Scientist: The target is mouse B box and SPRY domain-containing protein (Bspry): SPLLTQLWAASVLGSLSGVEEVLIDERTVSPLLHLSEDRRTLTFIAKKSKVCSDEPERFDHWPNALAATAFQTGLHAWIVNVKHSCAYKVGVASDQLPRKGSGNDCRLGHNAFSWVFSRYDQEFCFSHNGYHEPLPLLRCPAQLGMLLDLQAGELVFYEPASGTVLHIHRASFPQVLFPVFAVADQLISIVRGPLAT

The starting nanobody, numbered sequentially along its chain, is: EVQLVESGGGVVQPGGSLRLSCAASGFTFSSYAMYWYRQAAGIERELIASIYSGGSTNYVDSVKGRFTISRDNSENTMYLQMNSLRAEDTGLYYCASRDIYEGWTTYDFDYWGQGTLVTVSS

A model of the two together, with the target as the first chain:
Amino acid sequence: SPLLTQLWAASVLGSLSGVEEVLIDERTVSPLLHLSEDRRTLTFIAKKSKVCSDEPERFDHWPNALAATAFQTGLHAWIVNVKHSCAYKVGVASDQLPRKGSGNDCRLGHNAFSWVFSRYDQEFCFSHNGYHEPLPLLRCPAQLGMLLDLQAGELVFYEPASGTVLHIHRASFPQVLFPVFAVADQLISIVRGPLAT
Amino acid sequence: EVQLVESGGGVVQPGGSLRLSCAASGFTFSSYAMYWYRQAAGIERELIASIYSGGSTNYVDSVKGRFTISRDNSENTMYLQMNSLRAEDTGLYYCASRDIYEGWTTYDFDYWGQGTLVTVSS
């Protein structure tokens, strides 16, 4: 029920000491993106950077990036400011997510290595392994919170301002997960914990 | 063949208004996201506004509140209404199209117009 979901979210959030420090791993950032100096903001750019290094870890086709910190156990939370973008994906990815090529193996939500909440235009989905579950949101969230419970095998997407749970995904996750991001319009920014505005 | 043709540029005083048009042909206009870019001298092109087939719009902060992007799918035309123009709005304005989800494979836009020049000067 929605009431039980709200009470569960409040209980889980109350057991955290705060949201985690999540920073983007510069080596993974697609040439279609610019990463800010503080490593929290990804901005979509019109042309691939020709000076972008050919790192093994770098996505070279899709406008993706990974966080620097991986999660292996426990309970983790982070927040992304999405108010400036009409085209983005946020969630988690396995360390085995391929980086190179235009195939679905590197396309977030279209493979077994990535689990994402996505927006395109006025449409919202949760996507994993090529299965896209529409999420009938009444309005566009300004911020998205992610809560990952690796022991329970749960990934929760919530709206920080209201505490409303937007989606819960339950799965047996692989041993190592990174926060993952994609943006194809304007920018998205990782929010410092705790909630600032 | 696909064509994007911009028009409506010109010389205008600060505080003035212009309306740019982008006439599109050769693809299913109503299904694609459309974009306005501008390029000032010595600067790379910057995305300033976007409009999606489902009606979402997005603006860079420097034009928000002053510029309005719109589309008329029956006329295969996108517009940019520019109000309260400033000197820093001077530049060559391009329209572009792409499919973000199905066409995420290429972000070098398949098609750009030739651009229409906007000059804001006293």
């Amino acid at each position: 029920s929605p009431l039980l979901t709200q009470l569960w979210a409040a209980s889980v959030l109350g057991s955290l000491s705060g949201v985690e420090e999540v920073l983007i791993d510069e080596r993974t950032v697609s040439p279609l993106l610019h990463l800010s100096e503080d490593r929290r903001t990804l901005t979509f750019i019109a042309k691939k950077s020709k000076v972008c290094s050919d790192e093994p870890e770098r996505f070279d086709h899709w406008p993706n990036a990974l966080a620097a910190t991986a999660f292996q156990t426990g309970l983790h939370a982070w927040i992304v400011n999405v108010k400036h973008s009409c085209a983005y994906k946020v969630g988690v990815a396995s360390d085995q997510l391929p980086r190179k090529g235009s195939g679905n193996d590197c396309r977030l939500g279209h493979n077994a290595f990535s689990w994402v909440f996505s927006r395109y235009d006025q449409e919202f989905c949760f996507s994993h392994n090529g299965y896209h579950e529409p999420l009938p949101l009444l309005r566009c969230p300004a911020q998205l919170g992610m809560l990952l419970d690796l022991q329970a095998g749960e990934l929760v997407f919530y709206e920080p301002a209201s505490g409303t749970v937007l989606h819960i995904h339950r799965a047996s996750f692989p041993q190592v997960l990174f926060p993952v991001f994609a943006v194809a319009d304007q920018l998205i920014s990782i929010v410092r914990g705790p909630l600032a505005t | 063949e696909v064509q994007l043709v911009e028009s409506g540029g010109g010389v205008v005083q600060p505080g003035g208004s212009l309306r740019l048009s982008c006439a599109a042909s050769g693809f299913t206009f109503s299904s694609y996201a459309m974009y306005w870019y501008r390029q000032a001298a010595g600067i790379e092109r910057e995305l300033i506004a976007s409009i999606y087939s489902g009606g979402s719009t997005n603006y860079v902060d420097s034009v928000k509140g002053r510029f309005t992007i719109s589309r008329d799918n029956s006329e295969n035309t996108m517009y940019l209404q520019m109000n309260s123009l400033r000197a820093e709005d001077t530049g060559l304005y391009y329209c572009a199209s792409r499919d973000i989800y199905e066409g995420w494979t290429t972000y070098d836009f398949d098609y750009w117009g030739q651009g229409t020049l906007v000059t804001v000067s006293s």

Colleague: All structures and binding changes here are computed predictions, not laboratory measurements.

Scientist: Does combining T105D, Y107T and D108Y in the binder's CDR3 weaken the interaction?

Colleague: No, the predicted interaction is essentially unaffected. Binder Tyr107 packs against target Leu32 and Pro63, whereas the smaller threonine makes no lasting contact. The pose shifts, and new hydrogen bonds, including one from binder Asp105's backbone to target Arg107, may compensate. The parent sequence stays.

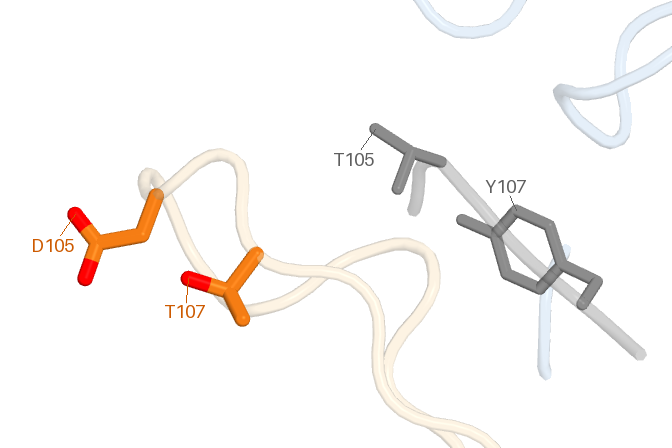
Y107T and T105D, with old side chains gray and new ones orange; target residues, otherwise blue, are too distant to appear. Throughout, dashed lines are the polar contacts of just the one model drawn; the text goes by what most predictions agree on, which may be fewer bonds.

Scientist: Is the CDR3 variant with Y101W and T106Y worse at binding than the parent sequence?

Colleague: No, it's predicted to be far better, and both replacements carry forward. Binder Tyr106 rests against target Leu32, where threonine had no stable partner, and binder Glu102 gains a hydrogen bond to target His110. Binder Tyr101 only grazed target Arg107, and Trp101 holds nothing steadily. Covering the hydrophobic leucine may help, but neither replacement is tested alone.

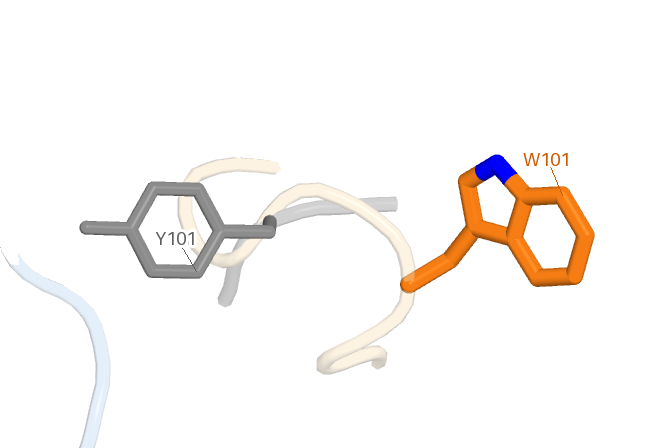
Y101W, with no target residue near enough to draw.

Scientist: Imagine changing only G103Y and W104D in that loop. How would affinity compare?

Colleague: Predicted affinity is lower, so neither is kept. Binder Trp104 covers a broad target patch including Pro63, Tyr88, Lys89, Ala182 and Ala184. In a shifted pose, aspartate instead forms a salt bridge with target Arg107, while binder Tyr103 meets target Cys125. These gains probably cannot repay the lost aromatic packing.

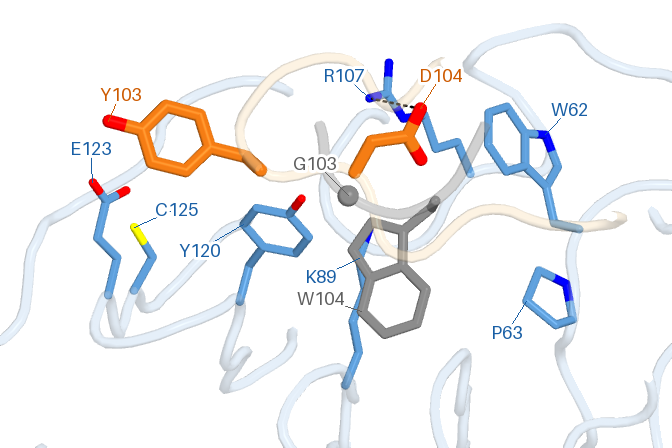
W104D and G103Y, with target residues including Pro63, Lys89, Arg107 and Cys125.

Scientist: Do E102G, G103Y, T105W and Y106T together weaken the interaction?

Colleague: Yes, the modelled interaction weakens greatly, and the parent sequence stands. The binder loses the Glu102 and Tyr106 side chains that engaged target His110 and Leu32. No reliable pose emerges, so new contacts cannot explain the result.

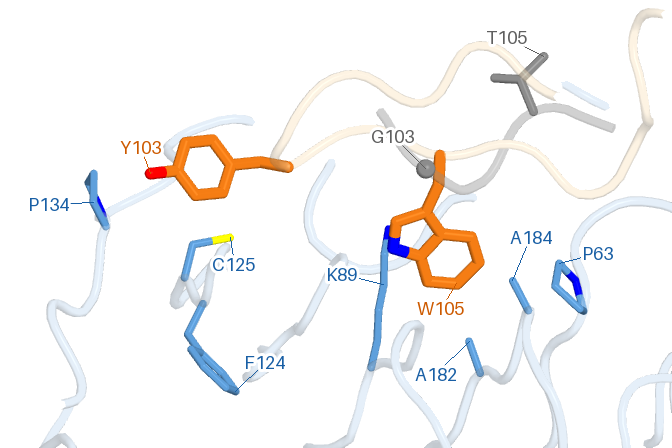
T105W and G103Y, with target residues including Pro63, Lys89, Cys125 and Ala182.

Scientist: Is the variant with just E102G and G103Y worse than the parent sequence?

Colleague: Yes, far worse in the prediction, so it is dropped. Binder Gly102 bonds through its backbone to target Arg107 but lacks glutamate's hydrogen bond to target His110. Binder Tyr103 bonds to target Glu123, where glycine only brushed target Ala184. The pose moves and binder Ser56 loses hydrogen bonds, suggesting that the disturbance spreads to CDR2.

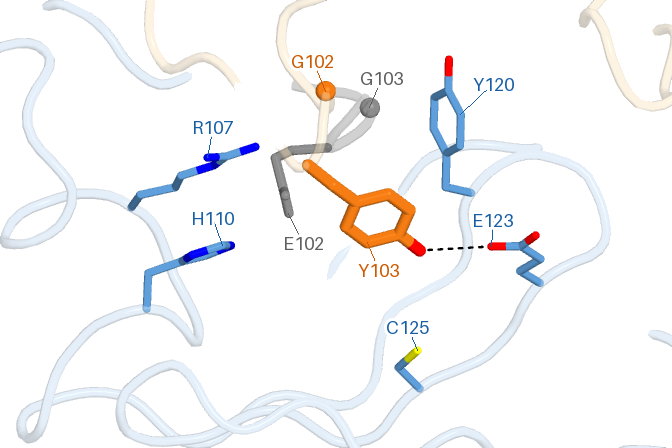
E102G and G103Y, with target Arg107, His110, Tyr120, Glu123 and Cys125.

Scientist: Suppose that pair comes with W101S, T105W and, in CDR1, Y35H. How would affinity compare?

Colleague: Predicted affinity is slightly higher, and all five enter the parent sequence. Binder Thr105 barely reached target Trp62; Trp105 now lies against target Ala87, Tyr88, Lys89, Tyr120 and Ala182 through Ala184. In this shifted pose, it takes over much of the patch from binder Trp104, which moves to target Arg107 and His110. Binder Tyr103 meets target Cys125, while binder His35, Ser101 and Gly102 make little or no contact. The rearrangement may accommodate the previously costly pair, though no single replacement can take credit.

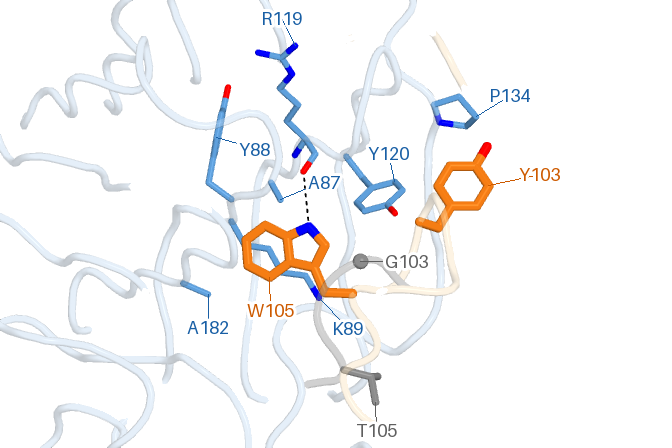
T105W and G103Y, with target residues including Ala87, Tyr88, Lys89 and Tyr120.

Scientist: Does W105F weaken the interaction?

Colleague: No, predicted binding is about the same, and tryptophan stays. Of the indole's many target partners, the smaller ring retains only Tyr120. However, the pose adjusts, and binder framework residue Glu44 gains a salt bridge to target Lys47, perhaps offsetting the loss.

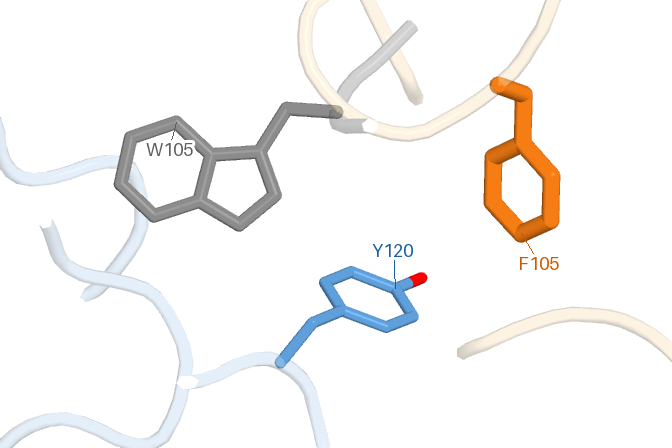
W105F beside target Tyr120.

Scientist: Is the variant with W104D and Y106T worse than the parent sequence?

Colleague: No, it's predicted to be slightly better, and both are kept. Binder Trp104 lay against target Arg107 and His110; Asp104 offers them a salt bridge and a hydrogen bond, respectively. Binder Thr106 only skims target Arg107, where tyrosine packed. Aspartate plausibly suits this basic spot, and may be affordable now because binder Trp105 covers the patch that W104D previously vacated.

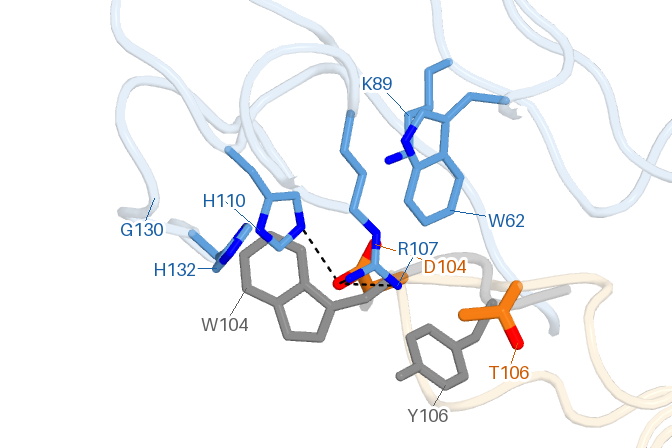
W104D and Y106T, with target residues including Trp62, Lys89, Arg107 and His110.

Scientist: Imagine a variant differing only by W105G. How would its affinity compare?

Colleague: Expected affinity is lower, so tryptophan remains. Glycine has no side chain to spread over the target patch around Tyr88 and merely brushes target Trp62 and Arg107. Binder Tyr103 moves onto target Ala87 and Tyr88, apparently an incomplete substitute. Together with the phenylalanine result, this suggests that the present loop benefits from a ring at 105.

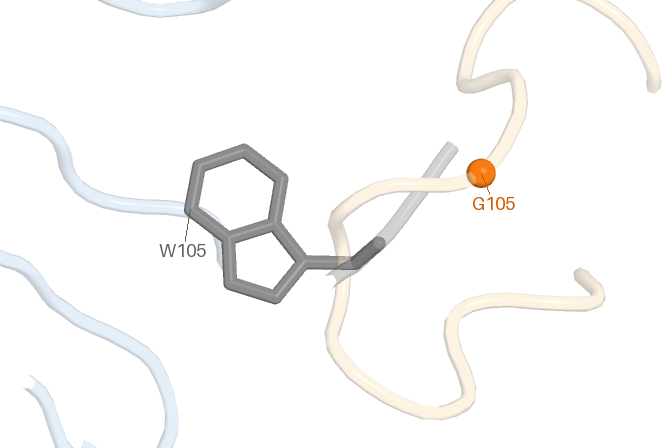
W105G, with no target residue close enough to show.

Scientist: Do S97R, D99I and I100S, early in CDR3, weaken the interaction?

Colleague: Yes, predicted binding falls sharply, and none is retained. Binder Ile100 packed against target Tyr120 and bonded to it through the backbone; serine does neither. Binder positions 97 and 99 have no steady target contact before or after. Lost packing may matter, but arginine could also disturb the loop indirectly.

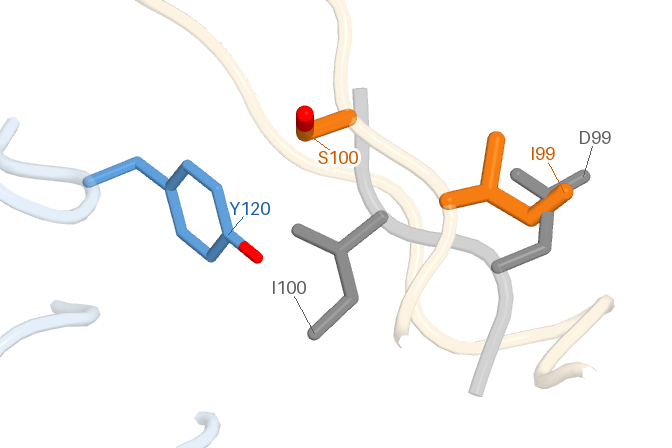
I100S and D99I, with target Tyr120.

Scientist: Is the N58H variant, in CDR2, worse than the parent sequence?

Colleague: Yes, it's predicted to be far worse, so asparagine stays. Binder Asn58 sits against target Cys86 and hydrogen-bonds to target Asp185 and the backbone of His84. A bulkier imidazole may be unable to reproduce that amide's geometry, although the variant has no trustworthy pose to confirm this.

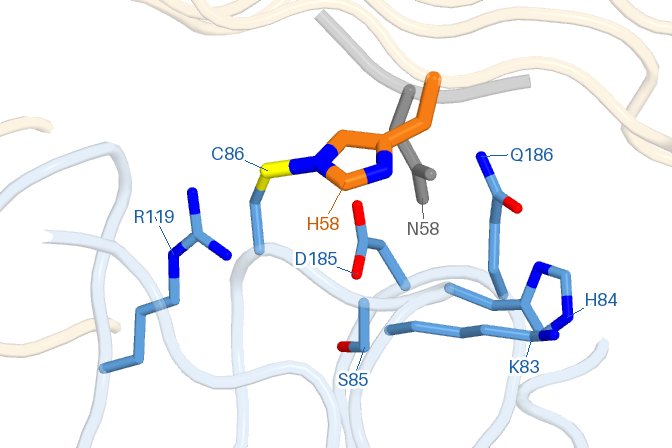
N58H, with target residues including His84, Cys86 and Asp185.

Scientist: Picture only D99I and I100K in CDR3. How would affinity compare?

Colleague: Computed affinity is slightly higher, and both carry forward. Binder Lys100 preserves isoleucine's packing against target Tyr120 and adds a salt bridge to target Glu123. A hydrocarbon stem with a positive tip seems well suited to a ring beside an acid. Binder Ile99 still has no steady target contact, though its contribution isn't isolated.

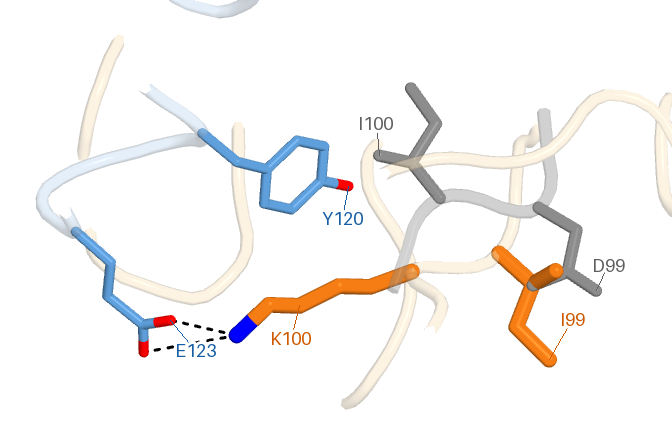
I100K and D99I, with target Tyr120 and Glu123.

Scientist: Does S56V, in CDR2, weaken the interaction?

Colleague: Yes, it greatly weakens the predicted interaction and is discarded. Binder Ser56 forms a hydrogen-bond network with target Arg119, Asp121 and Gln122. Valine has no hydroxyl and keeps only the packing against target Cys86. The pose shifts, probably because this polar anchor is gone.

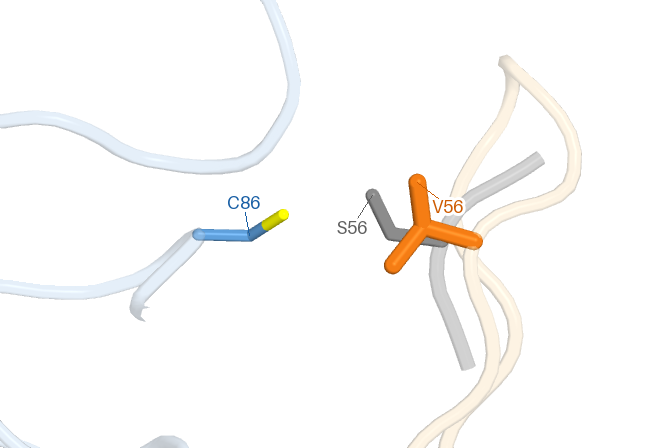
S56V beside target Cys86.

Scientist: Is the CDR3 variant with R98W and Y107F worse than the parent sequence?

Colleague: Yes, its predicted binding is worse, so neither is adopted. Binder Arg98 lies against target Phe44 and bonds to the backbone of target Ala184, whereas tryptophan hardly reaches either. Binder Phe107 keeps target Pro63 but trades Leu32 and His61 for Phe44 and Trp62. Losing arginine's contacts is a plausible cause, but the two effects cannot be separated.

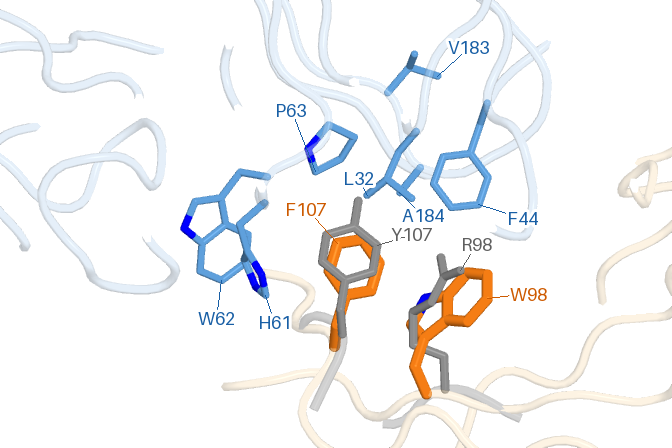
Y107F and R98W, with target residues including Leu32, Phe44, Pro63 and Ala184.

Scientist: Which design comes out best overall?

Colleague: The one carrying Y35H, D99I, I100K, Y101S, E102G, G103Y, W104D and T105W, with position 106 back at threonine. Its interface is confidently modelled, and it is predicted to bind far better than the start: EVQLVESGGGVVQPGGSLRLSCAASGFTFSSYAMHWYRQAAGIERELIASIYSGGSTNYVDSVKGRFTISRDNSENTMYLQMNSLRAEDTGLYYCASRIKSGYDWTYDFDYWGQGTLVTVSS

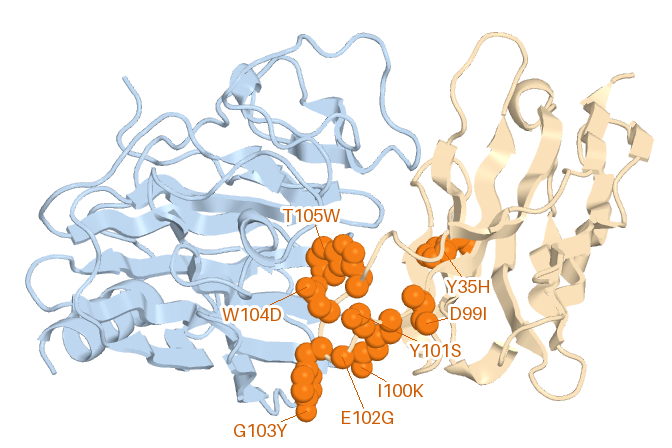
The final complex, with the target pale blue, the binder pale orange and side chains differing from the start as orange spheres.

Scientist: What does this target want from a binder?

Colleague: In CDR2, the predictions favor compact polar side chains: Ser56 facing target Asp121 and its neighbors, and Asn58 bridging target His84 and Asp185. Binder Tyr52 packs alongside them but is never varied.

In CDR3, they favor an aromatic ring on the target patch around Tyr88 and Tyr120, here binder Trp105, with phenylalanine comparable. Combined replacements also support binder Arg98 against target Phe44 and Ala184, Lys100 opposite target Glu123, and Asp104 opposite target Lys89 and Arg107.

They disfavor valine at binder position 56, histidine at 58, E102G with G103Y unless the surrounding loop accommodates them, and removing the loop's main aromatic anchor without another ring that can fully take its place.